Researcher: The target is a CsgH-like domain-containing protein from Devosiaceae, possibly just one domain of it. The site lies mostly on its strands, and the binder is a nanobody, numbered sequentially along its chain.

Target: MNCDIVKVETPSSIELVGKVSSSEPAEGSYHFVIEKQGPSGRSDITQSGDFLIGAGDGEEEVGRVTLDMDPSAFYVAHLVIEWNGGEIDCRYDSRN

Starting nanobody: EVQLVESGGGLVQAGGSLRLSCVASGITLDGLLMAWYRQPPGNERDWVATIDGDDEIYADSVKGRFTVSRDNAKNTLYLQMNSLEPEDTATYYCWDAFTNIWGQGTLVTVSS

This is the structural model for those sequences.
Amino acid sequence: MNCDIVKVETPSSIELVGKVSSSEPAEGSYHFVIEKQGPSGRSDITQSGDFLIGAGDGEEEVGRVTLDMDPSAFYVAHLVIEWNGGEIDCRYDSRN
Amino acid sequence: EVQLVESGGGLVQAGGSLRLSCVASGITLDGLLMAWYRQPPGNERDWVATIDGDDEIYADSVKGRFTVSRDNAKNTLYLQMNSLEPEDTATYYCWDAFTNIWGQGTLVTVSS
């Protein structure tokens, strides 16, 4: 079980996408937490839900957050994945 | 320079309670995305709880027993641990997302 957070750019926005992958079928839950820091202060976004990776699927999207284009802001994120085999987390920092 | 210093660990009997503290310097903790992790002896570091603004999330193994909180006046993150079990034995670390800084850890030992 692995997780990742990827940035996807569109002409008018930036999206952070949480992903979970497994070589074996799995199901579980996720928490995707994003904090944006900018000149006007901080804002928080949380998405949670369940996921299922079937035989042959390999990877699933577990969250997608759309962020405004704001060149003076930065953001960090934390994705937590839980299933009957344990838990994992991965982290993202827009300044890297 | 940013530092996180954990304290409050110790030896406690099963069923007991402890409150861990994580004192920050060089950064103001107010509203930050922060988390507690633990590393049981001989095992990998596991996620325990996350706090971000008003949101709190917990690992299933500690839900209902542990509470994460923040005191902005003291620039301190807390982990209140109740109904402790021997499997809660670990070194506990606090982590700050914006600096990616970890504390040195505080050891909690729960005896049966």
């Amino acid at each position: 079980m692995n997780c990742d957070i990827v940035k996807v750019e569109t002409p008018s926005s930036i999206e952070l996408v949480g992903k979970v992958s497994s070589s074996e079928p799995a199901e579980g839950s996720y928490h995707f937490v994003i904090e944006k820091q900018g000149p006007s202060g901080r804002s928080d976004i949380t998405q949670s839900g369940d996921f299922l990776i079937g035989a042959g699927d390999g990877e699933e999207e577990v969250g997608r957050v759309t962020l405004d284009m704001d060149p003076s802001a930065f953001y960090v994120a934390h994705l937590v994945i839980e299933w009957n085999g344990g838990e994992i987390d991965c982290r993202y920092d827009s300044r890297n | 320079e940013v530092q996180l210093v954990e304290s409050g660990g110790g030896l406690v009997q099963a069923g007991g309670s402890l409150r861990l503290s994580c004192v920050a310097s060089g950064i103001t903790l107010d509203g930050l995305l922060m988390a507690w992790y633990r590393q049981p002896p001989g095992n990998e570091r596991d996620w325990v709880a996350t706090i971000d603004g008003d949101d709190e999330i917990y690992a299933d193994s500690v839900k209902g027993r542990f509470t994460v909180s923040r005191d902005n006046a003291k620039n301190t993150l807390y982990l209140q641990m109740n109904s402790l079990e021997p499997e809660d034995t670990a070194t506990y670390y606090c982590w700050d997302a914006f600096t990616n800084i970890w504390g040195q850890g505080t050891l909690v030992t729960v005896s049966s």

Modeller: All structures and outcomes here are computed, and none is measured. Each step mutates the parent sequence, the best nanobody so far.

Researcher: G53A comes first. In CDR2, G53 grazes target D44. Is the variant predicted to bind better?

Modeller: No, comparably, so the parent stays. Alanine also only grazes D44, its methyl apparently adding little.

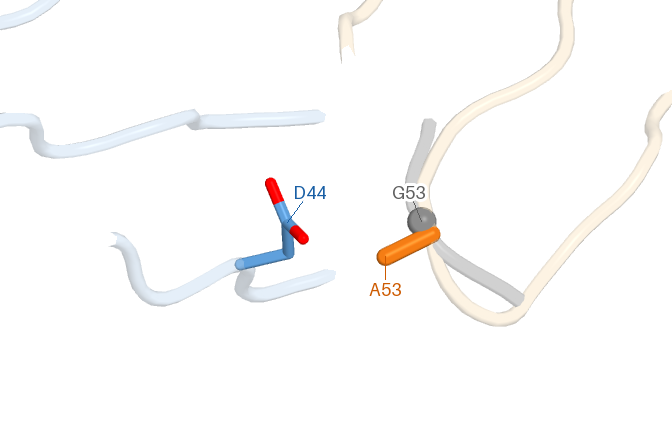
G53A beside target D44, with the old side chain gray, the new one orange and target residues blue. Here and below, any dashes link polar atoms that lie close in one sampled model; the description keeps to bonds found in a majority of the models.

Researcher: In CDR3, F98 rests against target Q37, F74 and V76, with a backbone hydrogen bond to R95. Is F98I beneficial?

Modeller: Yes, it is predicted to help and is carried forward. Isoleucine keeps all but the V76 contact. A smaller hydrophobe may sit more comfortably, though the contacts don't explain the gain.

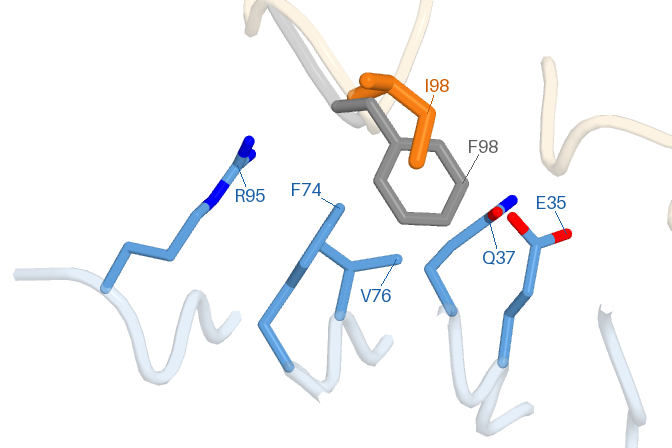
F98I with target E35, Q37, F74, V76 and R95.

Researcher: Neighbouring A97 touches target V76. Does A97V make a stronger or weaker binder?

Modeller: Weaker in the prediction, and it is dropped. Valine lies against target R91 instead, and binder Y37 and T50 lose hydrogen bonds to R91 and H78 respectively. Its branching may unsettle this parent's fit.

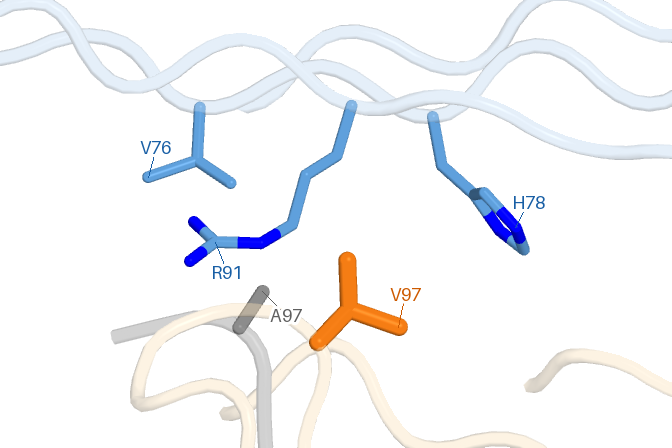
A97V with target V76, H78 and R91.

Researcher: D52 in CDR2 contacts target V33 and D44, close to the negative charges of E35 and D44. Is D52L the better binder?

Modeller: Yes, predicted better, and it joins the parent sequence. Leucine nestles against all three. It probably removes repulsion while covering the nonpolar parts of those side chains.

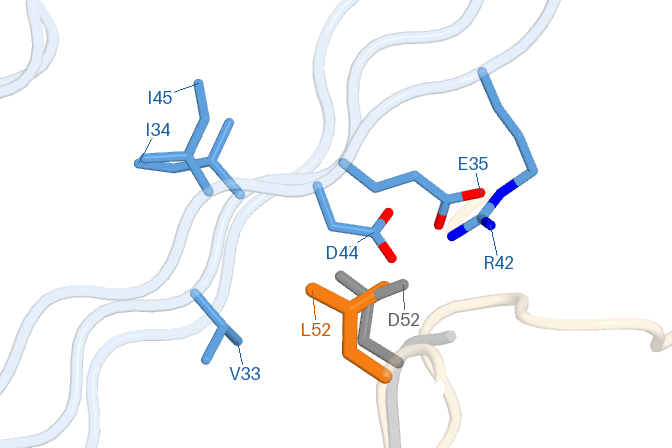
D52L with target V33, E35 and D44.

Researcher: A59 in CDR2 now touches target E87, and W95 in CDR3 leans on target R91. Do A59S and W95E together help?

Modeller: No, they are predicted to be very detrimental and are discarded. Serine hydrogen-bonds to E87 and glutamate forms a salt bridge with R91, but binder L33 and W47 lose packing. The polar pairings may not repay losing tryptophan's broad surface, though the mutations can't be separated.

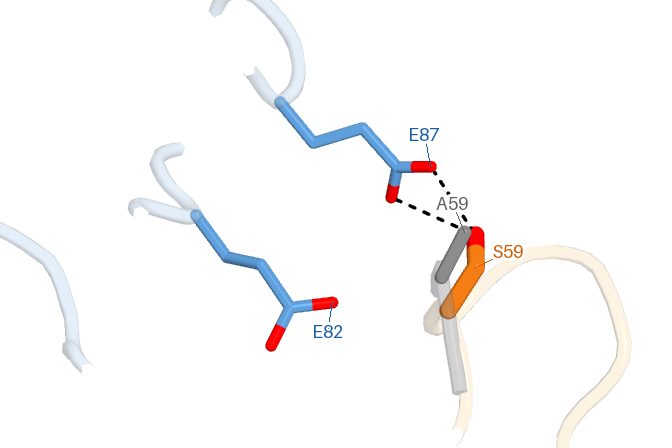
A59S with target E82 and E87.

Researcher: In CDR2, L52 covers target V33, E35 and D44, and I57 touches target H31. Is L52W with I57L stronger or weaker?

Modeller: Predicted weaker, so neither stays. Tryptophan trades E35 for target T46, and leucine adds target V80. Binder L33 loses packing on E35, V76 and A77, perhaps displaced by the large ring.

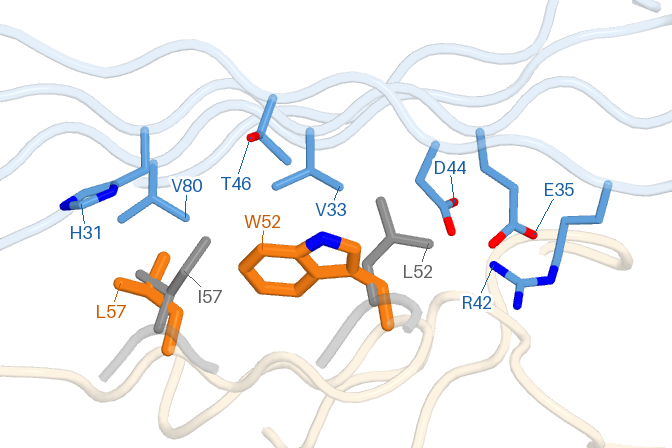
L52W and I57L with target H31, V33, E35, D44, T46 and V80.

Researcher: Is L52F alone, replacing that same leucine, any better?

Modeller: No, predicted worse, and leucine remains. Phenylalanine also trades target E35 for T46, while binder L33 loses packing and binder D55 loses its hydrogen bond to T46. Aromatic rings seem too bulky here.

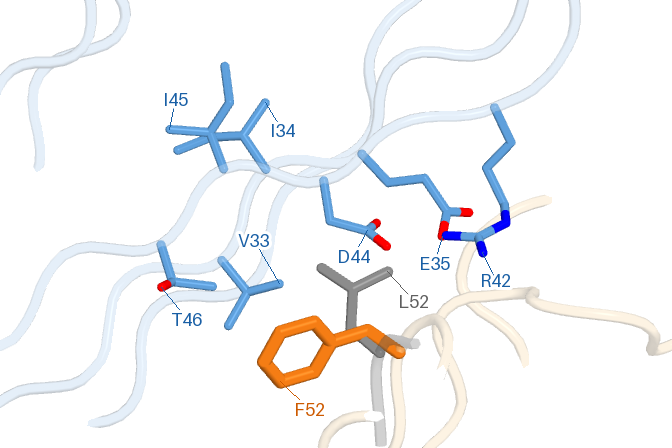
L52F with target V33, E35, D44 and T46.

Researcher: G31 in CDR1 makes a backbone hydrogen bond to target R42, and G53 still grazes target D44. Is G31Y with G53T beneficial?

Modeller: No, the predicted harm is large and both are dropped. Threonine's backbone bonds to D44, but tyrosine finds no steady partner, and binder Y37, W47 and T50 lose contacts. Either loop may need a small residue there.

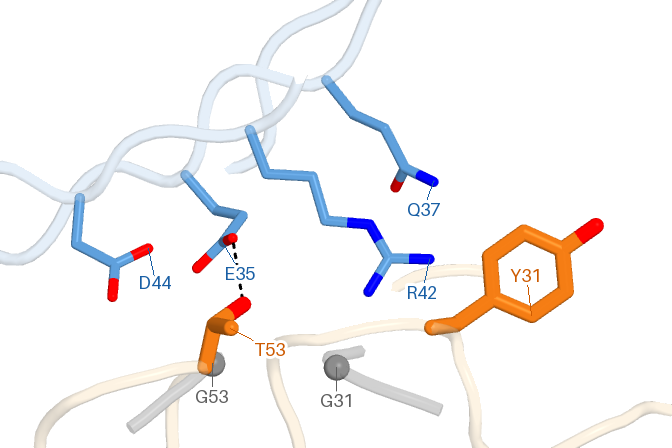
G31Y and G53T with target E35, Q37, R42 and D44, the old binder laid onto the new pose.

Researcher: L32 in CDR1 skims target E35, Q37 and R42, and A97 touches target V76. Is L32R with A97V stronger or weaker?

Modeller: Predicted stronger, and both are carried forward. Arginine only skims the same residues, though its charge may suit E35. Valine's backbone bonds to target R91, and packing on target H78 passes from binder L33 to Y37. Valine hurt an earlier parent, so context seems to matter, but this step can't divide the credit.

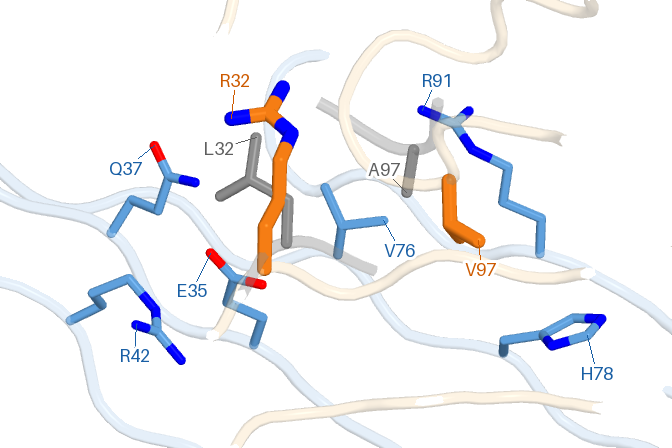
A97V and L32R with target E35, Q37, R42, V76, H78 and R91.

Researcher: T99 in CDR3 brushes target R91. Is T99S the better binder?

Modeller: No, predicted comparable, so threonine stays. Serine brushes R91 too, suggesting that the lost methyl does little.

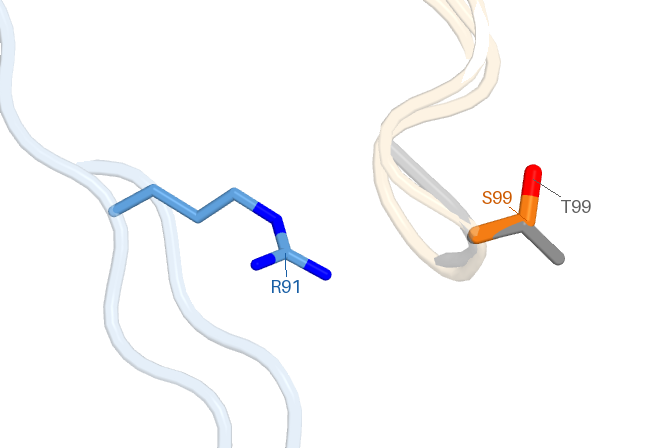
T99S beside target R91.

Researcher: D55 in CDR2 hydrogen-bonds to target T46. Does D55S help?

Modeller: It is inconsequential in the prediction and isn't kept. Serine hardly reaches T46, so that bond appears dispensable.

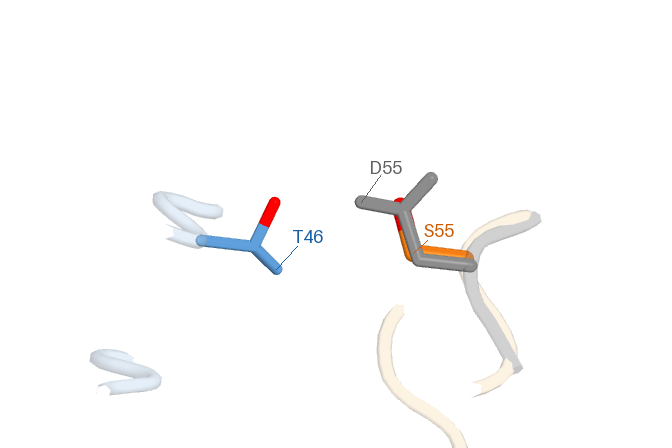
D55S beside target T46.

Researcher: L52 now lies against target E35 and D44. Is L52E stronger or weaker?

Modeller: Predicted far weaker, and it is discarded. The nanobody has no reliable placement, so its contacts can't be read. Repulsion from the two acids is a likely cause, consistent with aspartate faring worse than leucine.

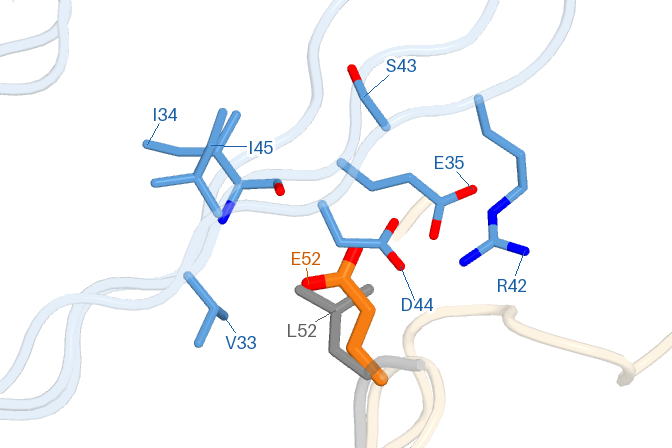
L52E with target V33, E35, R42 and D44, the variant laid onto the earlier design's pose.

Researcher: L52 still meets those acids, while I98 contacts target E35, F74 and V76, its backbone bonding to R91 and R95. Is L52N with I98W better?

Modeller: No, predicted worse, so the parent stands. Asparagine hydrogen-bonds to target T46 and the I45 backbone, and tryptophan spreads onto Q37, Y75 and R95. However, binder G31 loses its bond to target R42. Polarity at 52 or bulk at 98 could be responsible.

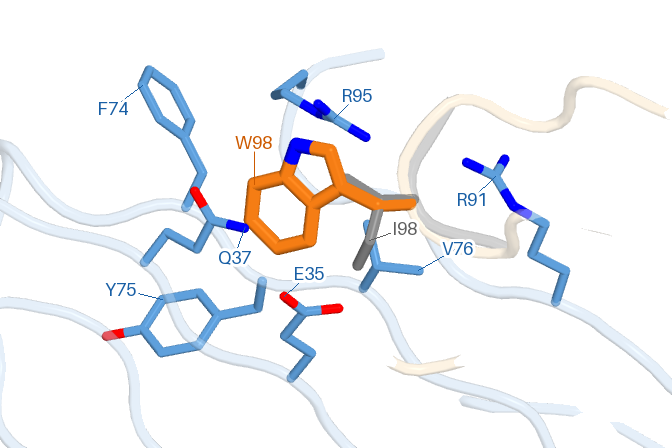
I98W with target E35, Q37, F74, Y75, V76, R91 and R95.

Researcher: I57 touches target H31, and V97's backbone bonds to target R91. Is I57S with V97W beneficial?

Modeller: No, it is predicted to be highly detrimental and is dropped. The docking becomes uncertain. Serine may give up useful packing, or tryptophan may crowd the target's strands.

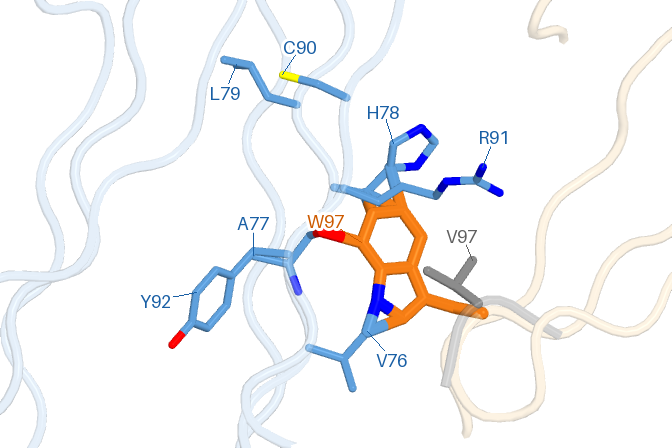
V97W with target V76, H78 and R91.

Researcher: L33 in CDR1 sits on target V33 and E35, with a backbone bond to E35. T50 in CDR2 lightly touches target V33 and H78. Is L33E with T50Y stronger or weaker?

Modeller: Predicted much weaker, and neither is kept. No trustworthy pose emerges. Glutamate would put like charge beside E35, and tyrosine may lack room, so either could be responsible.

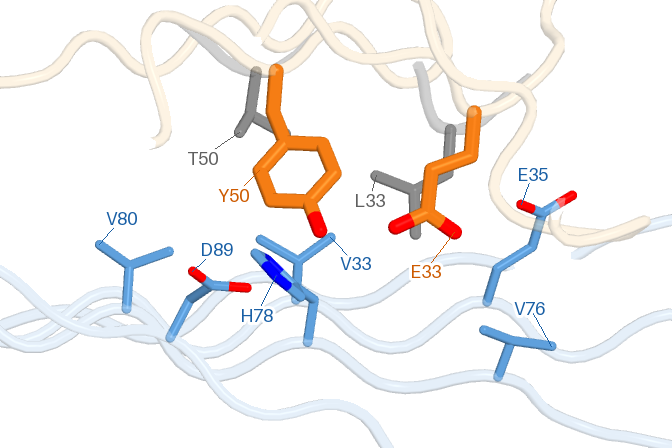
L33E and T50Y with target V33, E35, V76 and H78.

Researcher: R32 skims target E35, Q37 and R42. Is R32H the better binder?

Modeller: No, predicted comparable, so arginine stays. Histidine hydrogen-bonds to E35 and Q37, and binder D30 gains a salt bridge with R42, but binder G31 loses its bond there. The changes may cancel.

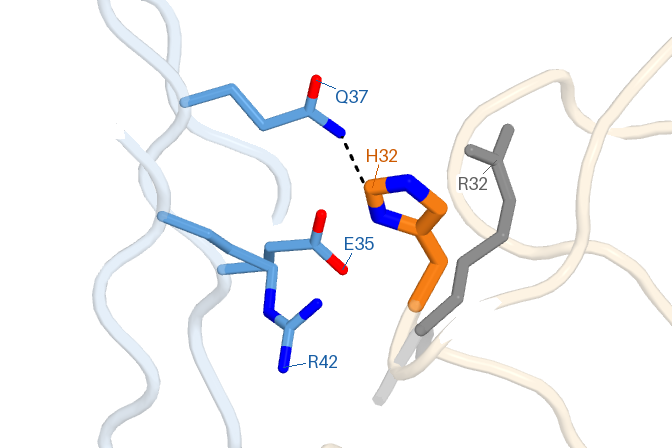
R32H with target E35, Q37 and R42.

Researcher: Does R32L, returning that lightly touching arginine to leucine, help?

Modeller: No, it is predicted to be detrimental, and arginine remains. Leucine skims the same residues, but binder G31 loses its bond to target R42. This isolates a contribution from arginine and, with the histidine result, suggests that this polar patch prefers a polar partner.

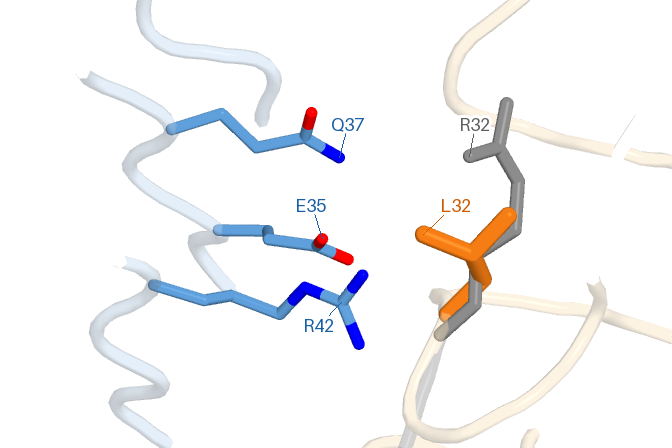
R32L with target E35, Q37 and R42.

Researcher: Which design is best overall?

Modeller: The one carrying L32R, D52L, A97V and F98I. It is predicted to bind far better than the start, with a confidently modelled interface.

Final nanobody: EVQLVESGGGLVQAGGSLRLSCVASGITLDGRLMAWYRQPPGNERDWVATILGDDEIYADSVKGRFTVSRDNAKNTLYLQMNSLEPEDTATYYCWDVITNIWGQGTLVTVSS

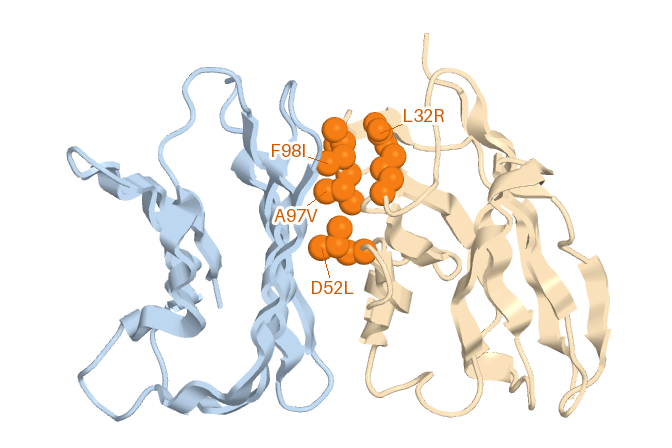
The whole final complex, target pale blue and binder pale orange, with side chains that differ from the start as orange spheres.

Researcher: What does this target want from a binder?

Modeller: The predictions favor medium-sized aliphatic side chains: binder L52 against target E35 and D44, L33 on V33 and E35, and I98 on F74 and V76. Binder position 32 does best with arginine or histidine, while valine at 97 appears to depend on context. Backbone bonds from binder 31, 33, 97 and 98 tie the loops down.

Binder aromatics cover more of the site: W95 against target H78 and R91, framework Y37 bonding to H78 and D89, and framework W47 over H31, V80 and E82. The latter two are never varied, so their importance is inferred. Binder 55 and 99 tolerate serine.

The predictions disfavor acids or aromatics at 52. With less certainty, because the mutations come in pairs, they also argue against acids at 33 and 95 and large rings at 31, 50, 97 and 98. Added hydrogen bonds or salt bridges bring no predicted gain when neighbouring contacts are lost.